Sequence variants of a nanobody against a zinc/iron-chelating domain-containing protein

The target is a zinc/iron-chelating domain-containing protein from Bacteroidota. The site addressed by the binder, a 115-residue nanobody, combines a helical surface with neighbouring strands and loops.

Target sequence: MLPIETNLNRIEKLSIQKENENFRFRNFLKRLDNRKIDKIVQRLHKEITNQIDCLECGNCCHSLTPIVTPEEITRLASMENMDEETFETLNLDIDRFQGSKFLKALPCKYLDGKKCTIYQDRPSDCHSYPHTHKWGFTRRTLSVISNYGICPIVFNIMENLKLELHYTDRPHS

Starting nanobody: QLQLVESGGGLVQAGGSMRLSCAASRNFVFYIMGWHRQAPGKQRELVAKIEDDDTDYADSVKGRFTISRDNTKNTVYLQMNSLKVEDTAVYYCAARYYGILKDYWGQGTQVTVSS

Structure prediction before any mutation:
């Protein structure tokens, strides 16, 4: 396993430099057995998340606007002693491509420093982020690439996956 | 920043066909691309979207409209067949980068379907 990278500025810089490489790697992955890839990624997820403390990172709370379910809207409004209509008007917007509601503030309204002030009660979208433990990794590779420059978990999974698959980037082929 | 420019709109008789084009200023492989429309006095609605190779359509246009893209030309298309008067609207090209809820919009192109 490669040394774990957690420097957010370096991860962001590398994501820009490697955007085309990551696109070519995605095309490489499409030719492989999805079940084999999922097993590798799930093992890497476990190994890498044991070395990264998300409560000490907090970077996704600066960049991502989580989807909230109707049940989660009710719960969050109640926690703020607010009716749902007022809560929605103040805090939510609608995803015009999917129709889902999401917390619109960037950085997240519940972020204090690097820590989520509602961590135990956070939306399920935040709980499962970056979703790399879930079956079907190869169906989500565009989402994975967009998170590569944001989340150290995704960055390290991608770089170690390239290593395990013996991937060598060939930009002129 | 990603810039989007629509073309191909105009006047067409009901039952006719029209193809809209949306030229992007850069590669859009990592974007969800879509066509929205806004009829007079109505809210803007999603008509069609393309995410990777997956397409999706509003019920009102299924079987009549086809979204496609040509990555070599950085262009997204909307082929509209069997046009109806209720398809009259300003059509907007839209884009979203994966993982970031920030949308980019074109200026729109008018489509008018006459009876």

Numbering runs sequentially along each chain and follows no antibody convention. The helical part of the site includes target E19, F23, R26, K30 and the stretch from T141 to N147, while the strands and loops supply L64, T65, I67, D95 to Q98, and F102. Every structure and every effect on binding described here comes from computation, not experiment. Each step compares a variant with the parent, the best design up to that point.

Step 1. G34Y+Y97H alters a CDR1 glycine that grazes target F97 and a CDR3 tyrosine resting against target S146. Once both mutations are made, the predicted interaction is undermined, and the parent stays. The variant cannot be placed reliably. A tyrosine at position 34 may crowd target F97, but the two effects cannot be separated.

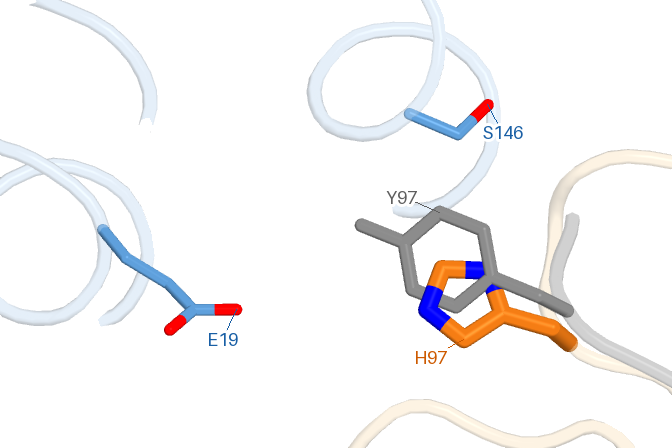
Y97H near target E19 and S146, with the old side chain in gray, the new one in orange and target residues in blue. Only one of the repeated predictions is pictured each time, with dashes for its possible hydrogen bonds; the discussion ignores those that don't recur across predictions.

Step 2. D52E+R96F changes two charged residues. D52, in CDR2, forms salt bridges with target R26 and K30 and touches L142; binder R96, in CDR3, pairs with target D95 and lies against F97. The computed verdict is a loss, and the pair is dropped. No dependable structure emerges. Phenylalanine cannot form a salt bridge, and the longer glutamate may misplace its charge, so either could be responsible.

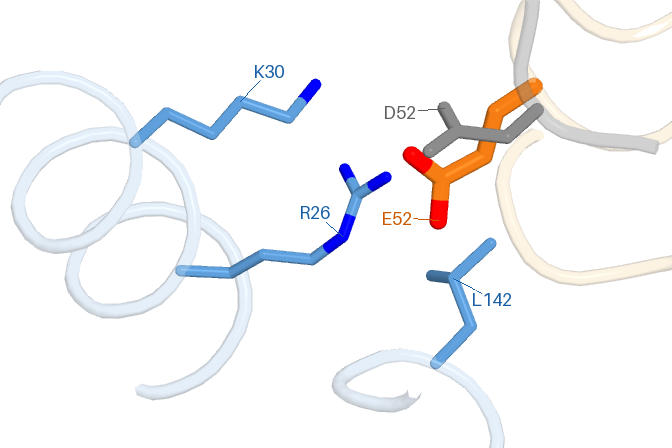
D52E with target R26, K30 and L142, the variant laid onto the parent's pose.

Step 3. E51P+Y97L replaces a CDR2 glutamate that has no steady target contact and the tyrosine beside target S146. The binder bearing both is predicted to engage less tightly than the parent, which is retained. Its placement is uncertain. Proline might distort the CDR2 backbone, although this step does not isolate it.

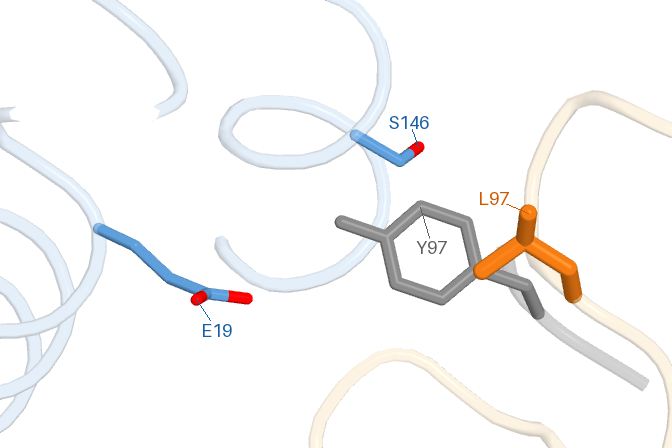
Y97L with target E19 and S146.

Step 4. R96L removes the binder arginine that meets target D95 and F97. Under this mutation, the interface is expected to weaken, and arginine is kept. No reliable complex is obtained. Leucine could still touch an aromatic ring but offers nothing to an aspartate, suggesting that the charge matters.

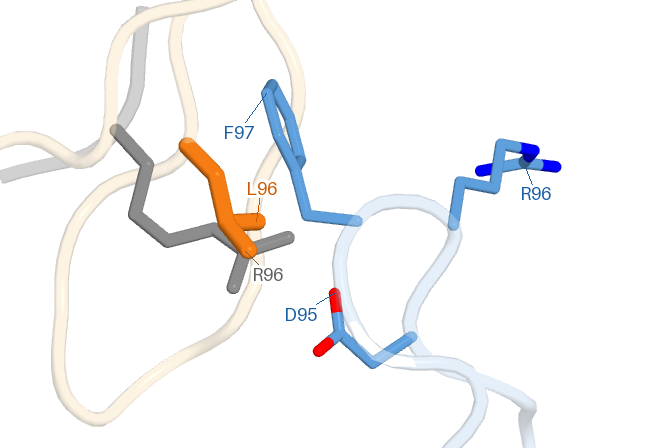
Binder R96L with target D95, R96 and F97.

Step 5. Y97F takes the hydroxyl from the tyrosine lying against target S146. Once it is made, the modelled interaction is about as strong as in the parent, which remains in place. The new ring has no steady target contact, so the contact with S146 probably contributes little.

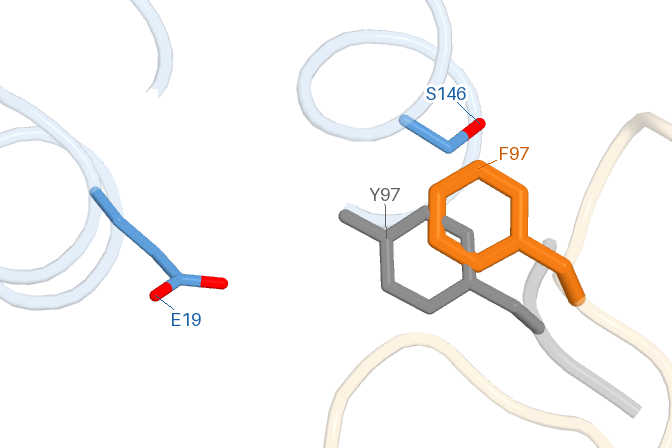
Y97F with target E19 and S146.

Step 6. R96F+L101F puts aromatic rings in place of the arginine at target D95 and F97 and the CDR3 leucine touching target F102. The prediction is a loss, and neither is adopted. The binding mode is unresolved. Loss of the salt bridge would suffice as an explanation, given step 4, leaving the effect of L101F unknown.

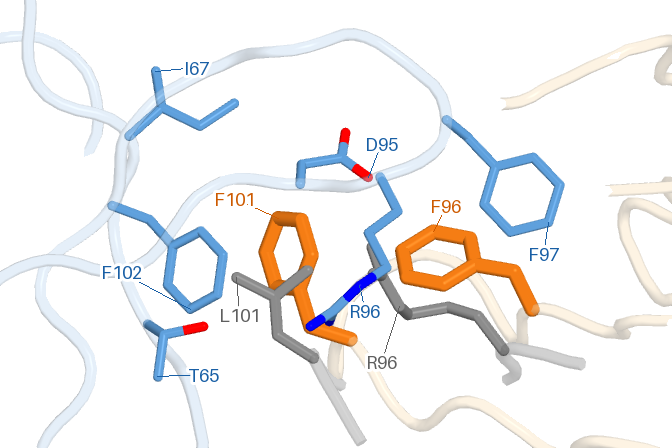
Binder R96F+L101F with target T65, I67, D95, R96, F97 and F102.

Step 7. K49A truncates a CDR2 lysine that lies along target F97 and hydrogen-bonds to its backbone and to target Q98. The binder bearing alanine is predicted to engage less tightly, so lysine stays. No trustworthy pose results; alanine presumably lacks both the reach and the donor group that this loop requires.

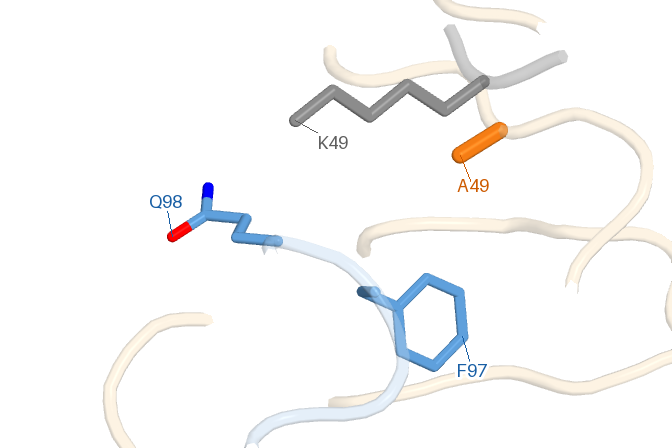
K49A with target F97 and Q98.

Step 8. L101R exchanges the leucine against target F102 for a long, positive side chain. Under this mutation, the interface is expected to strengthen, and the variant becomes the parent. R101 keeps the F102 contact, forms a salt bridge with target D95 and hydrogen-bonds to the side chain and backbone of target T65. Arginine probably suits this spot because its aliphatic stem meets the ring while its tip reaches polar partners. In the binder framework, H36 gains a hydrogen bond to the backbone of target F97, and L46 loses touch with that residue.

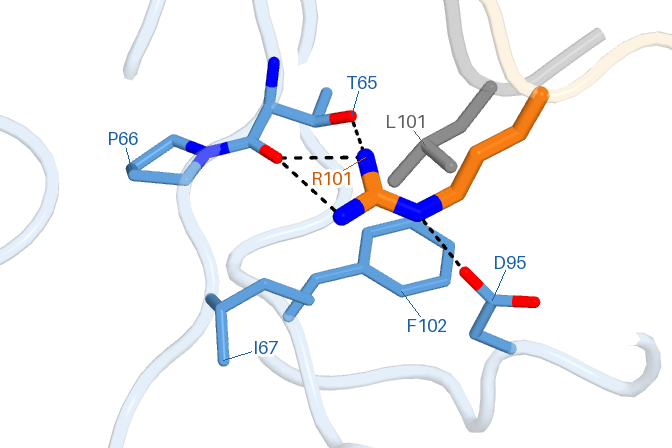
L101R with target T65, P66, I67, D95 and F102.

Step 9. G99D+D103M changes two CDR3 residues. G99 only brushes target L64 and S146, while D103 touches target F97 and sits near the like-charged D95. Once both are made, the predicted interaction is strengthened, and both are carried forward. D99 contacts target L64, hydrogen-bonds to N147 and uses its backbone to bond with T65. M103 lies against target R96 and F97, and binder L46 regains its contact with F97. New hydrogen bonds and relief of charge repulsion may both contribute, in unknown shares.

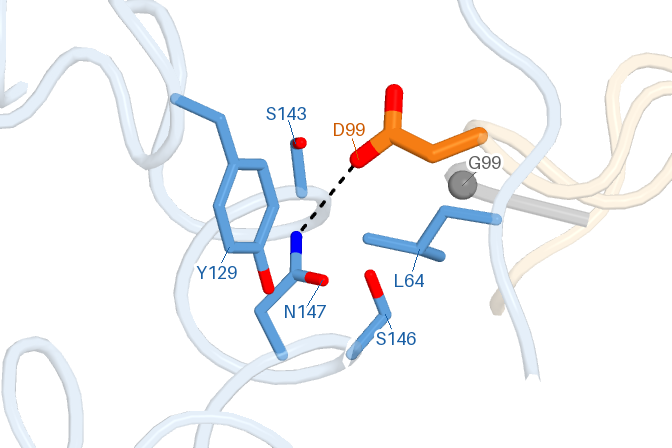
G99D with target L64, Y129, S143, S146 and N147.

Step 10. D99S+M103D shortens the aspartate at target L64, T65 and N147 and reverts the methionine at target R96 and F97. The computed verdict is a loss, leaving the parent unchanged. The pose shifts: S99 hydrogen-bonds to target S146 instead, D103 again approaches target D95, and binder V29 and F30 lose some contacts with the helices. Renewed repulsion and the lost bonds at position 99 are both plausible causes.

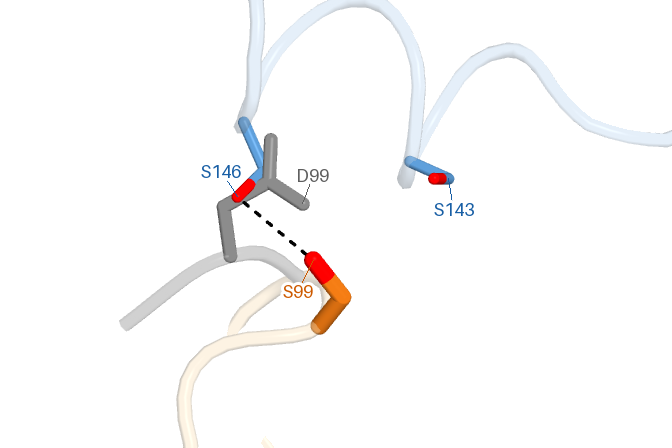
D99S with target S143 and S146, the parent laid onto the variant's pose.

Step 11. Y97A removes the whole ring that rests on target S146. The binder bearing it is predicted to engage about as tightly as the parent, which is kept. A97 has no steady contact, though binder D53 gains a salt bridge with target K30, and binder D99 a hydrogen bond to target S146. Together with step 5, this suggests that the tyrosine is dispensable.

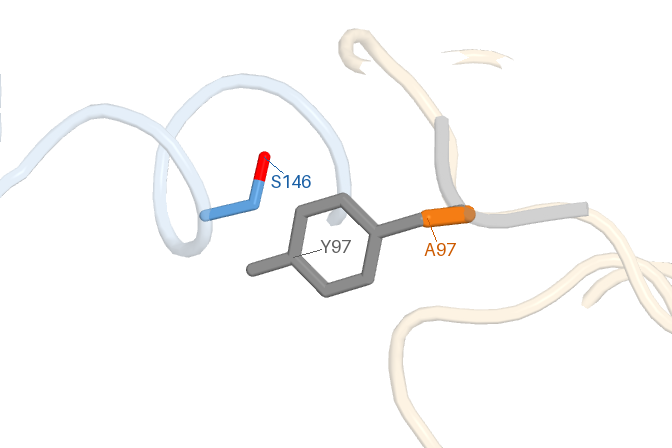
Y97A with target S146.

Step 12. R101P replaces an arginine that, in this parent's model, bonds to the backbone of target T65, touches I67 and F102, and pairs with target D125 rather than D95. Under the mutation, the interface is expected to weaken, and it is set aside. P101 retains only the F102 contact, and binder D99 loses its backbone bonds to T65. Proline probably both removes the polar contacts and reshapes the adjoining loop.

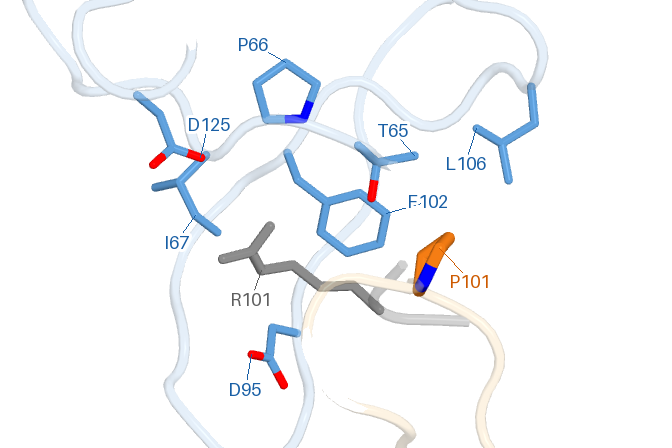
R101P with target T65, P66, I67, D95, F102, L106 and D125.

Step 13. G34L adds a branched side chain where glycine skims target F97. Once it is made, the predicted interaction is severely undermined, and glycine stays. The complex cannot be modelled with confidence. The likeliest reading, consistent with step 1, is that glycine leaves room for the target's ring.

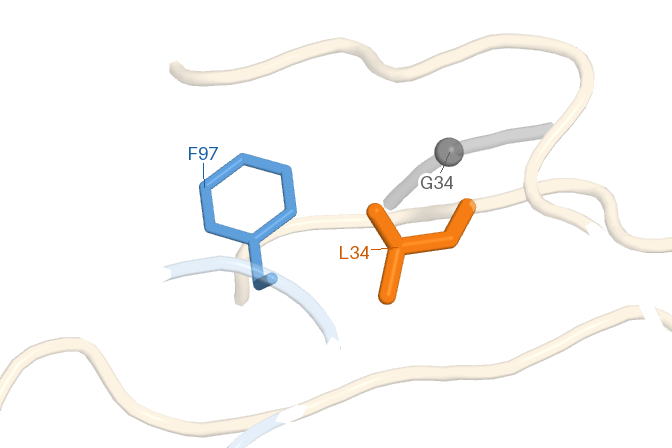
G34L with target F97.

Step 14. Y98G deletes a CDR3 side chain lying against target L142 and S143. The computed verdict is a gain, and this variant becomes the parent. G98 scarcely reaches target L142 and S146, so its own contacts do not explain the result. Elsewhere, binder F30 and E51 now meet L142 and binder R26 pairs with target E19, while a few other contacts lapse. A smaller, more flexible residue may let the binder settle better against the helices.

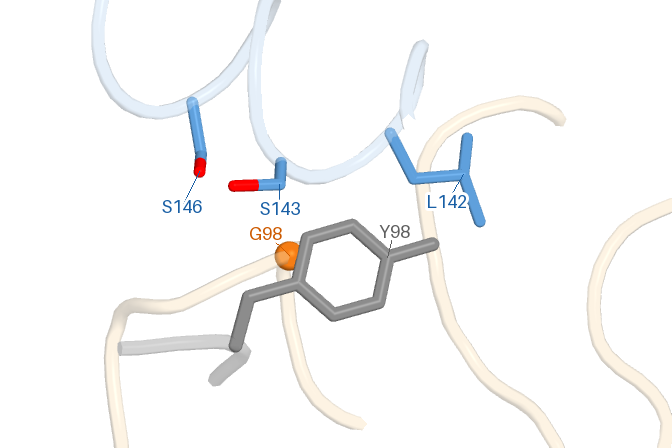
Y98G with target L142, S143 and S146.

Step 15. R96K substitutes lysine for the binder arginine at target D95 and F97. The binder bearing it is predicted to engage about as tightly as the parent, and arginine is retained. K96 keeps both the salt bridge and the ring contact. Set beside step 4, this points to positive charge as the important feature.

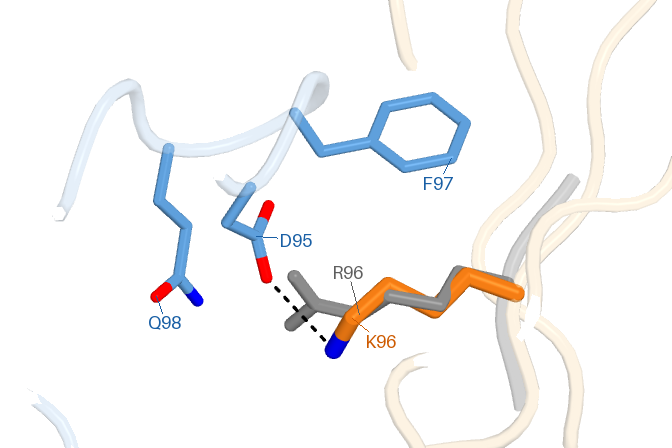
Binder R96K with target D95, F97 and Q98.

Step 16. I32T+M103N introduces polar residues for the CDR1 isoleucine on target F97 and the methionine on target R96 and F97. Under this pair, the interface is expected to become neither appreciably stronger nor weaker, and the parent stands. Both new residues still touch F97, as binder A94 now does, but position 103 loses target R96. Avoiding negative charge there may matter more than hydrophobicity, although the two mutations could offset each other.

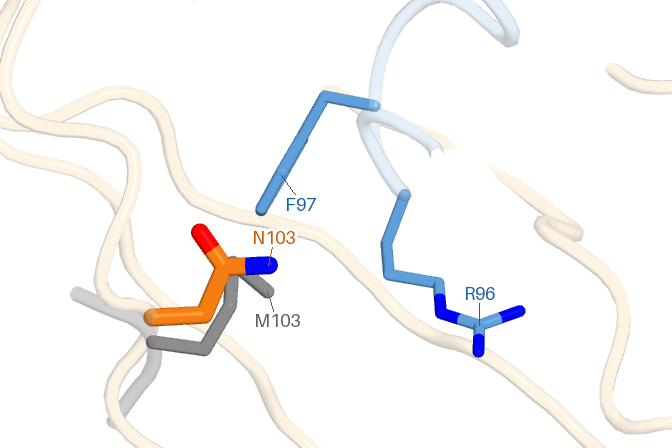
M103N with target R96 and F97.

The best design of the series is the parent established in step 14. It carries Y98G+G99D+L101R+D103M, all in CDR3, and is predicted to bind far better than the starting nanobody, through a confidently modelled interface.

Final nanobody: QLQLVESGGGLVQAGGSMRLSCAASRNFVFYIMGWHRQAPGKQRELVAKIEDDDTDYADSVKGRFTISRDNTKNTVYLQMNSLKVEDTAVYYCAARYGDIRKMYWGQGTQVTVSS

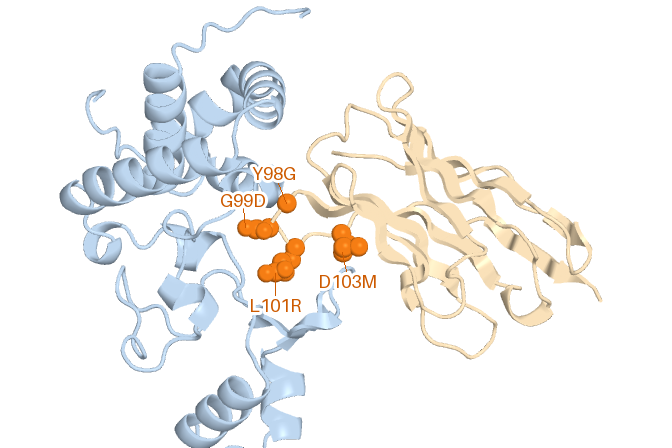
The whole final complex, with the target in pale blue, the binder in pale orange and side chains that differ from the start as orange spheres.

The predictions favor a binder that surrounds target F97, here with I32, H36, L46, K49, R96 and M103, while glycine at position 34 appears to leave it room. They favor lysine at 49 to reach the target backbone, arginine or lysine at 96 to pair with target D95, and arginine at 101 to span target F102, T65 and a nearby aspartate. Glycine is preferred to tyrosine at 98, and aspartate at 99 does well in combination with an uncharged residue at 103. On the helical side, binder V29 and F30 cover target F23, and binder D52 pairs with target R26 and K30, although none of these positions is tested alone. Binder position 97 accepts tyrosine, phenylalanine or alanine. The predictions argue against bulk at 34, truncation at 49, a hydrophobic residue at 96, proline at 101 and, less certainly, negative charge at 103.